Researcher: Let's begin with the starting design and how it sits. The target is the DUF3347 domain-containing protein from Sphingobacteriaceae, and the binder is a minibinder of three helices.
Target sequence: MKRRKGISPLFYTALAILFISCHSGPNNKGQDADTTRVSEQGIVIENDTLSQVFAAYIKVKDALVASDPKLAGEASNRLSESLKGIHGCENTAILAQELANSTDLALQRSAFSAISKDLIDMYQRPSLSAGKIYVIHCPMYNNKAGRDWLSTSPEIKNPYFGEEMLTCGTVTQEIK
Starting binder sequence: DALKLLKQQYKDFKGYIKKYGFDEKAQEDMANQFLQALEKAGREDLAEKYEDKLLNAKNEEEFLKILKEAIEEYEKLESQ

Modeller: Everything here, structures and outcomes alike, is computed; no assay has tested any of it. In the model, binder helices 1 and 2 cover target loops rich in methionine and threonine. On helix 1, Leu5 and Gln8 rest against target Thr167, Phe13 against Met165, and Tyr16 against Met140 and Met165. Asp12 hydrogen-bonds to Thr167 and to the backbone of Leu166 and Thr167, while Lys19 forms a salt bridge with Glu164. On helix 2, Lys25 reaches the backbone of Pro139 and lies along Lys144, Asp29 and Met30 meet Met140, and Gln33 and Gln36 reach Cys168 to Thr170. Helix 3 offers only Leu55, against Arg3.

Researcher: First, Q9E, on helix 1, which trades a neutral amide for a negatively charged acid. If you can, please tell me: does this mutant become less sticky toward the target?

Modeller: Yes, it is predicted to be far less sticky, so the parent sequence stays as it is. Gln9 only grazes target Thr167, and Glu9 does the same. Gln36 even gains a hydrogen bond to Thr170. The contacts therefore don't explain the drop; one inference is that this spot prefers an uncharged amide to an acid.

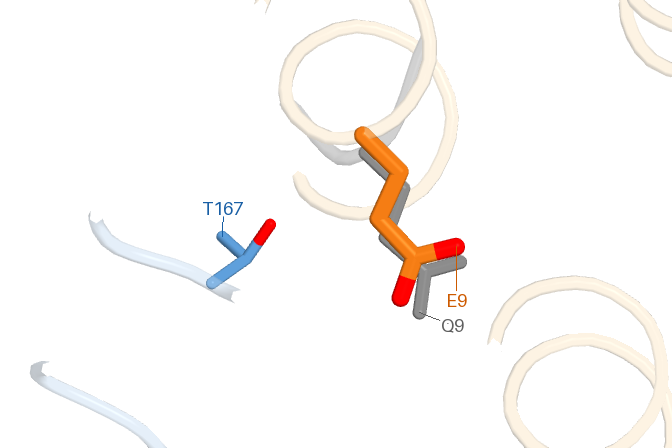
Close-up of Q9E, with the old side chain in gray, the new one in orange and target residue Thr167 in blue. Only one of the repeated predictions is pictured each time, with dashes for its possible hydrogen bonds; the text follows the consensus of the predictions, so the two can differ.

Researcher: Next is E51K, on helix 3, reversing a charge from negative to positive. Could I trouble you to assess whether it makes a better or a worse binder?

Modeller: Neither; the mutant is predicted to be comparable, and the parent sequence is kept. Glu51 has only a glancing contact with target Arg3, and Lys51 has no lasting one. Tyr16 gains a hydrogen bond to the backbone of Met140, without visible benefit. The likely reason for the flat result is that residue 51 sits at the margin of the interface.

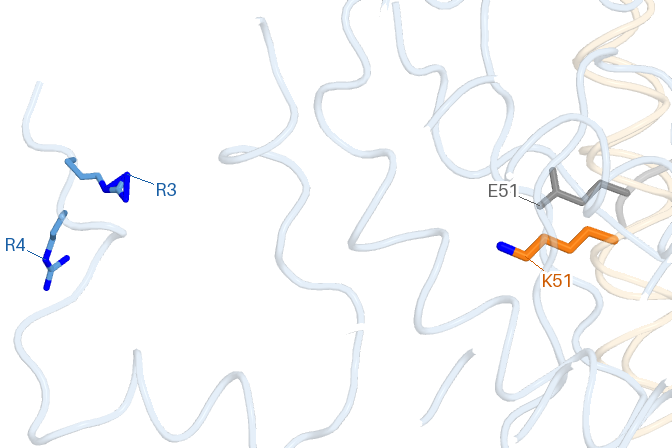
Close-up of E51K, with target residues Arg3 and Arg4.

Researcher: Now Q36N, on helix 2, which shortens the side chain but keeps its amide. Kindly let me know what you would expect it to do to the strength of binding, if anything.

Modeller: Probably nothing; predicted binding is about the same, and the parent sequence stands. Gln36 lies against target Thr170, whereas the shorter Asn36 just brushes it. Tyr20 picks up a contact with Phe161. The inference is that the contact with Thr170 contributes little.

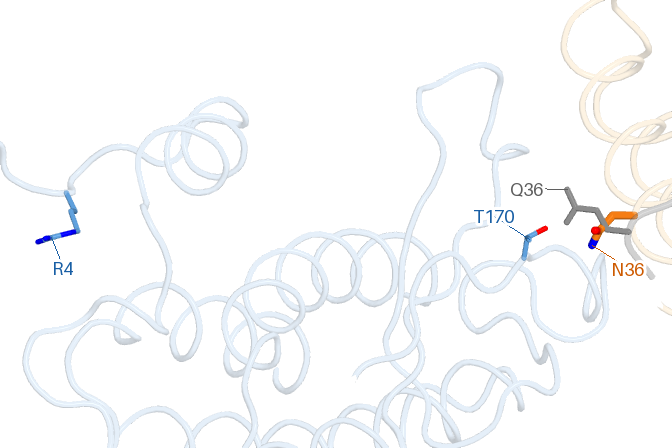
Close-up of Q36N, with target residues Arg4 and Thr170.

Researcher: Then K25F, at the start of helix 2, exchanging a long, charged side chain for an aromatic one. Is this mutant a poorer binder of the target than the parent sequence?

Modeller: Yes, a much poorer binder by prediction, so Lys25 is retained. In the parent, Lys25 hydrogen-bonds to the backbone of target Pro139 and lies along Lys144. With Phe25, the model finds no placement of the binder it can trust, so new contacts can't be read. Phenylalanine's side chain cannot form that hydrogen bond, which may be part of the problem.

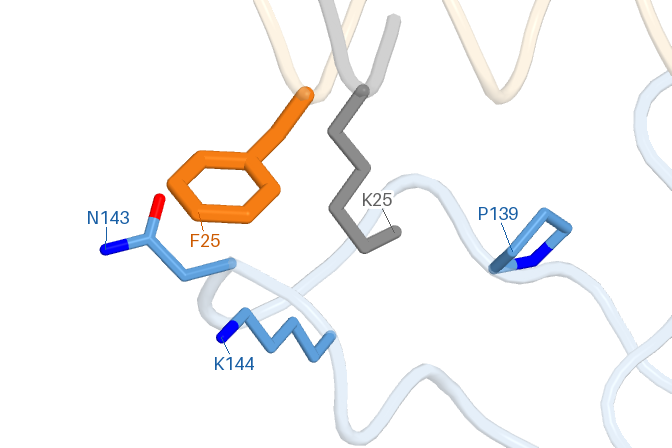
Close-up of K25F, with target residues Pro139, Asn143 and Lys144.

Researcher: Next, L5Y, near the start of helix 1, replacing an aliphatic side chain with a larger aromatic one that carries a hydroxyl. What would you expect if it were applied to the binder and then tested against the target?

Modeller: Expect much stronger binding, according to the prediction; Tyr5 is carried forward into the parent sequence. Leu5 touches only target Thr167, while Tyr5 covers both Ile156 and Thr167. Elsewhere, Gln9 now rests on Thr167, Gln36 hydrogen-bonds to the backbone of Val171, and Lys40 to that of Pro154. The broad aromatic ring plausibly accounts for the wider contact.

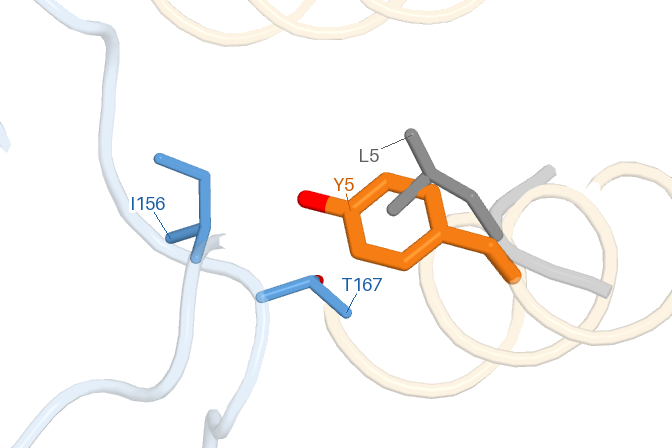
Close-up of L5Y, with target residues Ile156 and Thr167.

Researcher: On that new parent comes N32E, on helix 2, adding a negative charge. I'm worried it might wreck binding. Should I be?

Modeller: No, it seems to leave predicted binding alone, and the parent sequence is unchanged. Asn32 has no lasting contact with the target, and Glu32 makes only a faint one with Thr170. A side chain so little engaged probably has little influence.

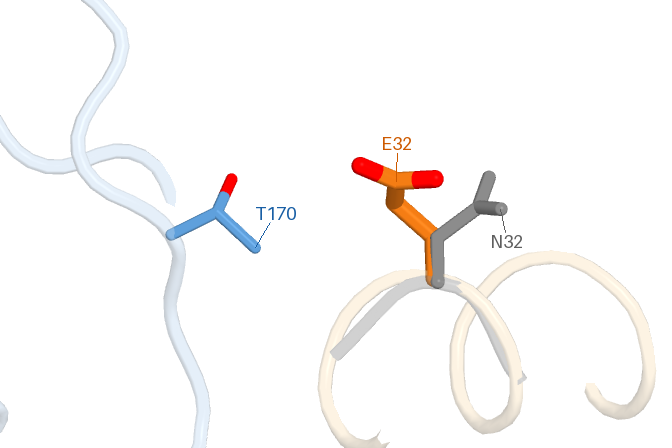
Close-up of N32E, with target residue Thr170.

Researcher: Now F13Y, midway along helix 1, which keeps the ring and adds a hydroxyl. If you can, please tell me: does the binder become less sticky toward the target?

Modeller: No, it is predicted to become stickier, and Tyr13 joins Tyr5 in the parent sequence. Both Phe13 and Tyr13 lie against target Met165. Gln33 loses its contact with Thr170, and Gln36 its hydrogen bond to the backbone of Val171, so the contact list doesn't explain the gain. Perhaps the added polarity suits this spot, but that is only an inference.

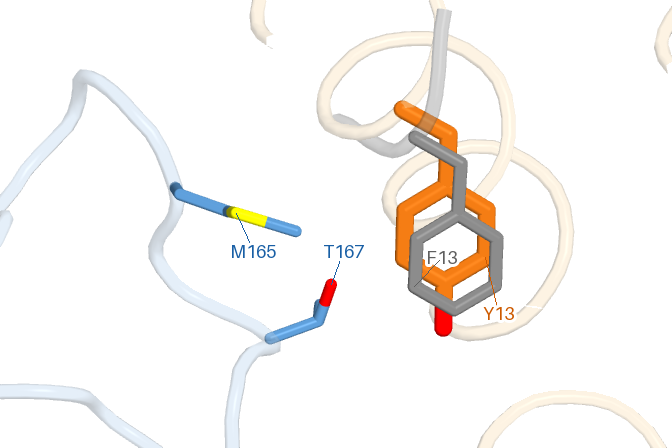
Close-up of F13Y, with target residues Met165 and Thr167.

Researcher: Next is G21E, in the loop between helices 1 and 2, giving a bare glycine an acidic side chain. Could I trouble you to assess whether it makes a better or a worse binder?

Modeller: Neither; it stays comparable in the prediction, and Gly21 remains in the parent sequence. Gly21 has no steady contact with the target. In the mutant, the backbone of residue 21, not its new side chain, hydrogen-bonds to Lys144. That extra bond apparently adds little.

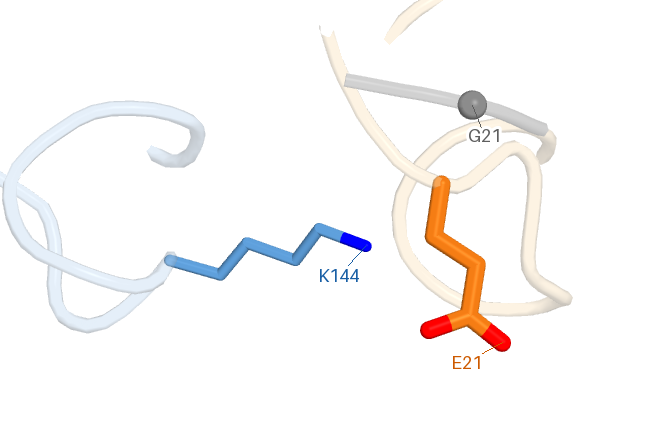
Close-up of G21E, with target residue Lys144.

Researcher: Then Y16M, on helix 1, swapping an aromatic side chain for a flexible, nonpolar one. Kindly let me know what you would expect it to do to the strength of binding, if anything.

Modeller: Probably weaken it, and by a lot, so the parent sequence keeps Tyr16. Tyr16 rests against both Met140 and Met165 of the target. Met16 holds on to Met165 but exchanges Met140 for Tyr141, which Tyr20 also comes to touch. The inference is that an aromatic ring serves better between these two methionines.

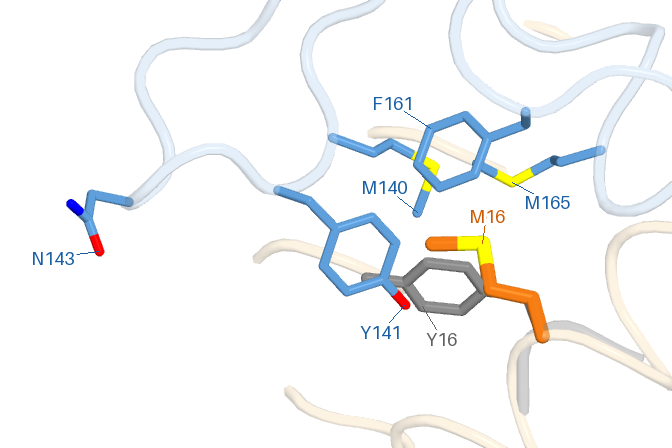
Close-up of Y16M, with target residues Met140, Tyr141, Asn143, Phe161 and Met165.

Researcher: Back to residue 25 with K25R, which preserves the positive charge on a bulkier group. Is this mutant a poorer binder of the target than the parent sequence?

Modeller: Yes, a poorer binder by prediction, though the drop is smaller than with K25F; Lys25 stays. Lys25 hydrogen-bonds to the backbone of target Pro139. Arg25 bonds instead to the backbone of Lys144 and lies along that residue, bringing two positive charges close together. Their repulsion is a plausible cost.

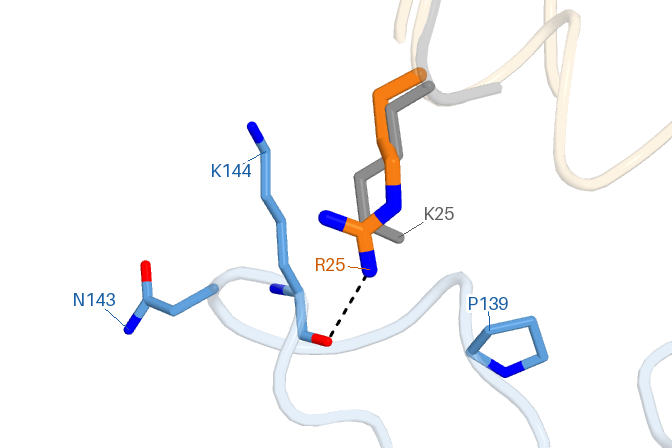
Close-up of K25R, with target residues Pro139, Asn143 and Lys144.

Researcher: Next, D29N, one turn further along helix 2, which removes a negative charge at almost constant size. What would you expect if it were applied to the binder and then tested against the target?

Modeller: Expect weaker binding, likely; the prediction is plainly worse, and the parent sequence keeps Asp29. Both Asp29 and Asn29 touch target Pro139 and Met140. Lys25 loses its hydrogen bond to the backbone of Pro139, while Glu51 gains a contact with Arg3. Since the direct contacts persist, the lost charge is the natural suspect, though not a proven one.

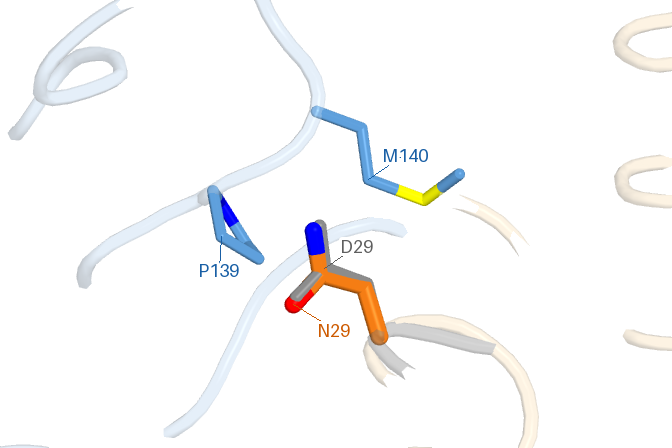
Close-up of D29N, the old binder laid onto the new pose, with target residues Pro139 and Met140.

Researcher: Residue 9 again, now with Q9H, putting an imidazole ring in place of the amide. I'm worried it might wreck binding. Should I be?

Modeller: Yes, binding is predicted to worsen greatly, and Gln9 is kept. Gln9 and His9 both rest on target Thr167, but the whole binder shifts, and Tyr5 loses its hydrogen bond to the backbone of Thr167. As with Q9E, the local contact survives while the prediction falls, which again suggests a preference for the amide.

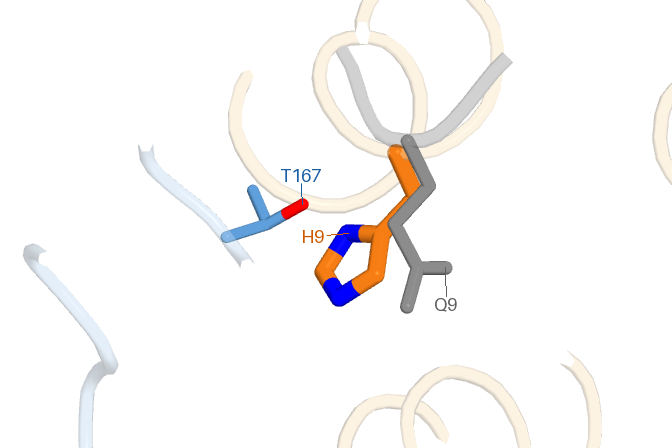
Close-up of Q9H, with target residue Thr167.

Researcher: Now D12V, on helix 1, replacing a charged side chain with a nonpolar one. If you can, please tell me: does this mutant become less sticky toward the target?

Modeller: Yes, far less sticky in the prediction, so Asp12 stays in the parent sequence. Asp12 touches target Met165 and hydrogen-bonds to Thr167 and to the backbone of Leu166 and Thr167. With Val12, the model gives no dependable pose. Valine's side chain can't form hydrogen bonds, so their loss is a reasonable explanation.

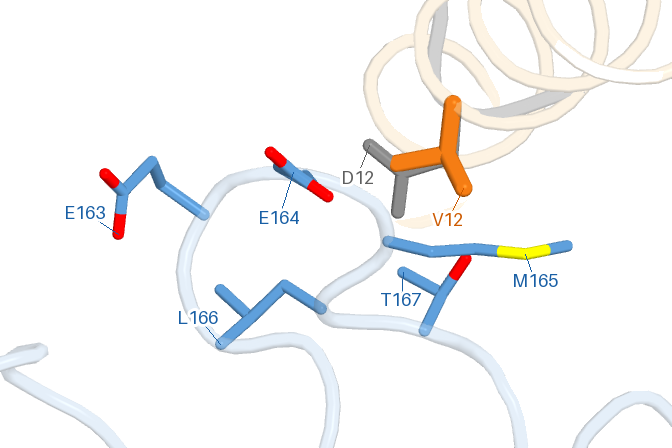
Close-up of D12V, the variant laid onto the earlier design's pose, with target residues Glu163, Glu164, Met165, Leu166 and Thr167.

Researcher: Next is Q36S, on helix 2, a cut down to a small hydroxyl side chain. Could I trouble you to assess whether it makes a better or a worse binder?

Modeller: Neither; it is predicted to be comparable, and the parent sequence stands. Gln36 lies against target Thr170, while Ser36 gives that up for a slight touch on Arg3. Together with Q36N, this suggests that side-chain length matters little here.

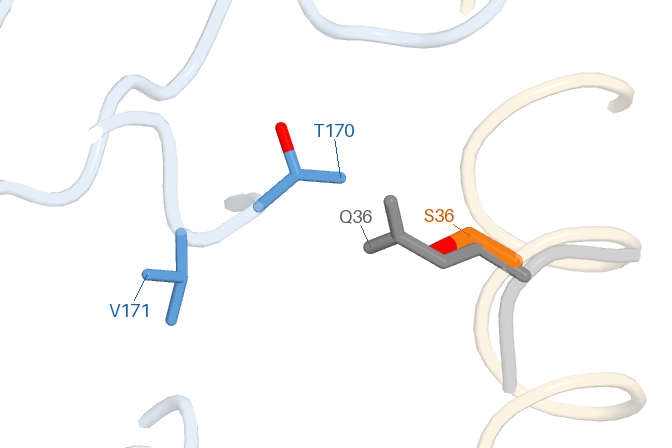
Close-up of Q36S, with target residues Thr170 and Val171.

Researcher: Then A26F, on helix 2, turning a tiny side chain into a large aromatic one. Kindly let me know what you would expect it to do to the strength of binding, if anything.

Modeller: Probably strengthen it; the prediction is better, and Phe26 is carried forward with Tyr5 and Tyr13. Ala26 scarcely meets target Met140, whereas Phe26 lies against Met140 and Met165. Met30 also gains Met165, and Gln33 gains Gly169. In exchange, Tyr5 loses Ile156 and its hydrogen bond to the backbone of Thr167, and Lys25 loses its bond to the backbone of Pro139. The added nonpolar surface against the methionines plausibly outweighs those losses.

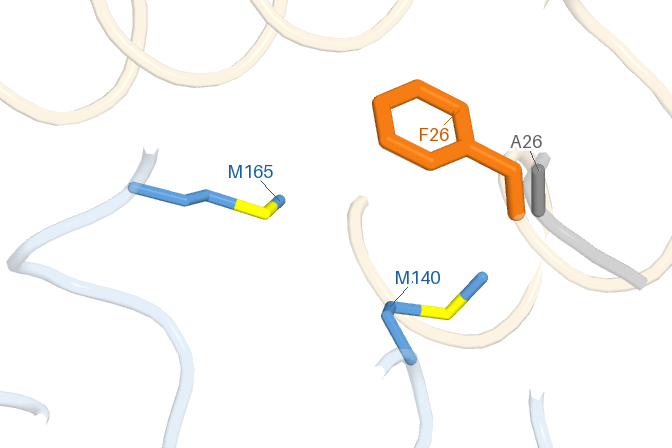
Close-up of A26F, with target residues Met140 and Met165.

Researcher: Residue 5 returns with Y5F, which removes the hydroxyl but keeps the ring. Is this mutant a poorer binder of the target than the parent sequence?

Modeller: No, an equivalent binder by prediction; the parent sequence keeps Tyr5. Tyr5 rests on target Thr167, and Phe5 on both Ile156 and Thr167. The inference is that the ring matters here and the hydroxyl hardly does.

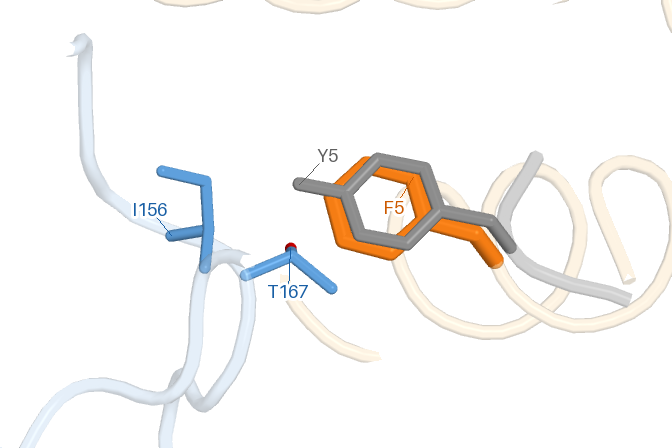
Close-up of Y5F, with target residues Ile156 and Thr167.

Researcher: And Y5S, at the same place, which removes the ring and leaves a small polar side chain. What would you expect if it were applied to the binder and then tested against the target?

Modeller: Expect much weaker binding, likely, so Tyr5 stays. Ser5 has no steady contact with the target, where Tyr5 rests on Thr167. Phe26 loses Met165 and Gln33 loses Gly169, although Met30 gains Pro139 and Gln33 a hydrogen bond to the backbone of Thr167. Serine is probably too small to replace the ring.

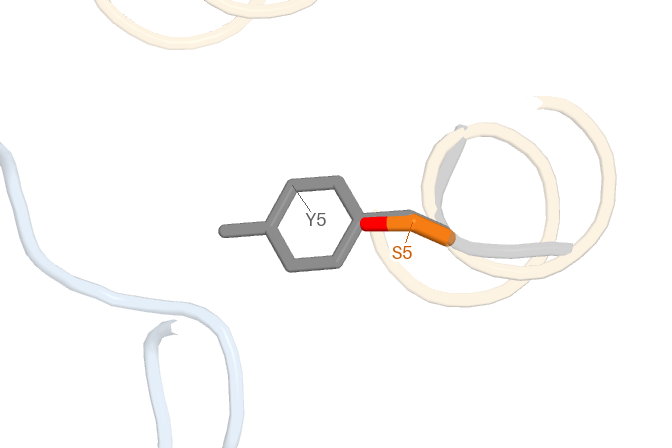
Close-up of Y5S, the old binder laid onto the new pose, with no target residue close enough to be drawn.

Researcher: Which sequence is the overall best, then?

Modeller: It is the parent sequence carrying L5Y, F13Y and A26F, predicted to bind far better than the starting design.
Final binder sequence: DALKYLKQQYKDYKGYIKKYGFDEKFQEDMANQFLQALEKAGREDLAEKYEDKLLNAKNEEEFLKILKEAIEEYEKLESQ

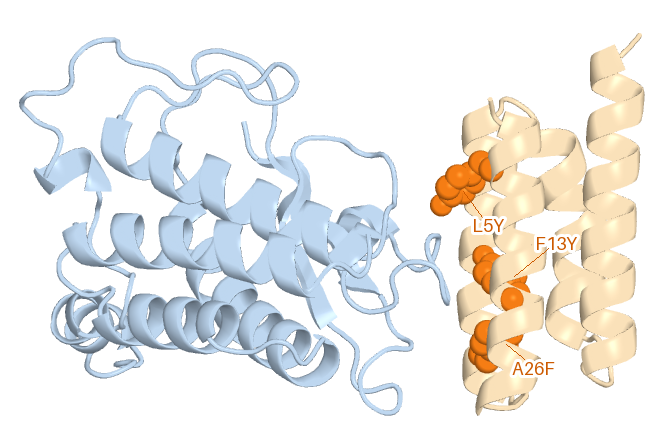
The whole final complex, with the target in pale blue, the binder in pale orange and the side chains that differ from the start as orange spheres.

Researcher: So what does this target want from a binder?

Modeller: The predictions favor aromatic side chains against its methionine and threonine loops. Residue 5 needs a ring, tyrosine or phenylalanine, over Thr167; serine is too little. Tyrosine is favored at 16, where methionine falls short, and at 13, where its edge over phenylalanine remains unexplained. Phenylalanine at 26 fills space beside Met140 and Met165.

Polar positions are more exacting. The predictions favor keeping Asp12, with its hydrogen bonds around Leu166 and Thr167, and Asp29, beside Pro139 and Met140. They favor glutamine at 9 over glutamate or histidine, for reasons the contacts leave open. Lysine is preferred at 25, where neither phenylalanine nor arginine serves as well; its bond to Pro139 can't be the whole story, since A26F loses it and still improves.

Lys19 with Glu164, and Asp23 with Lys144, form salt bridges in the final model, but neither position has been varied. Residues 21, 32, 36 and 51 tolerate the changes tried, so they offer freedom rather than leverage. What to avoid, on these predictions, is stripping the charge from 12 or 29, or shrinking the ring at 5.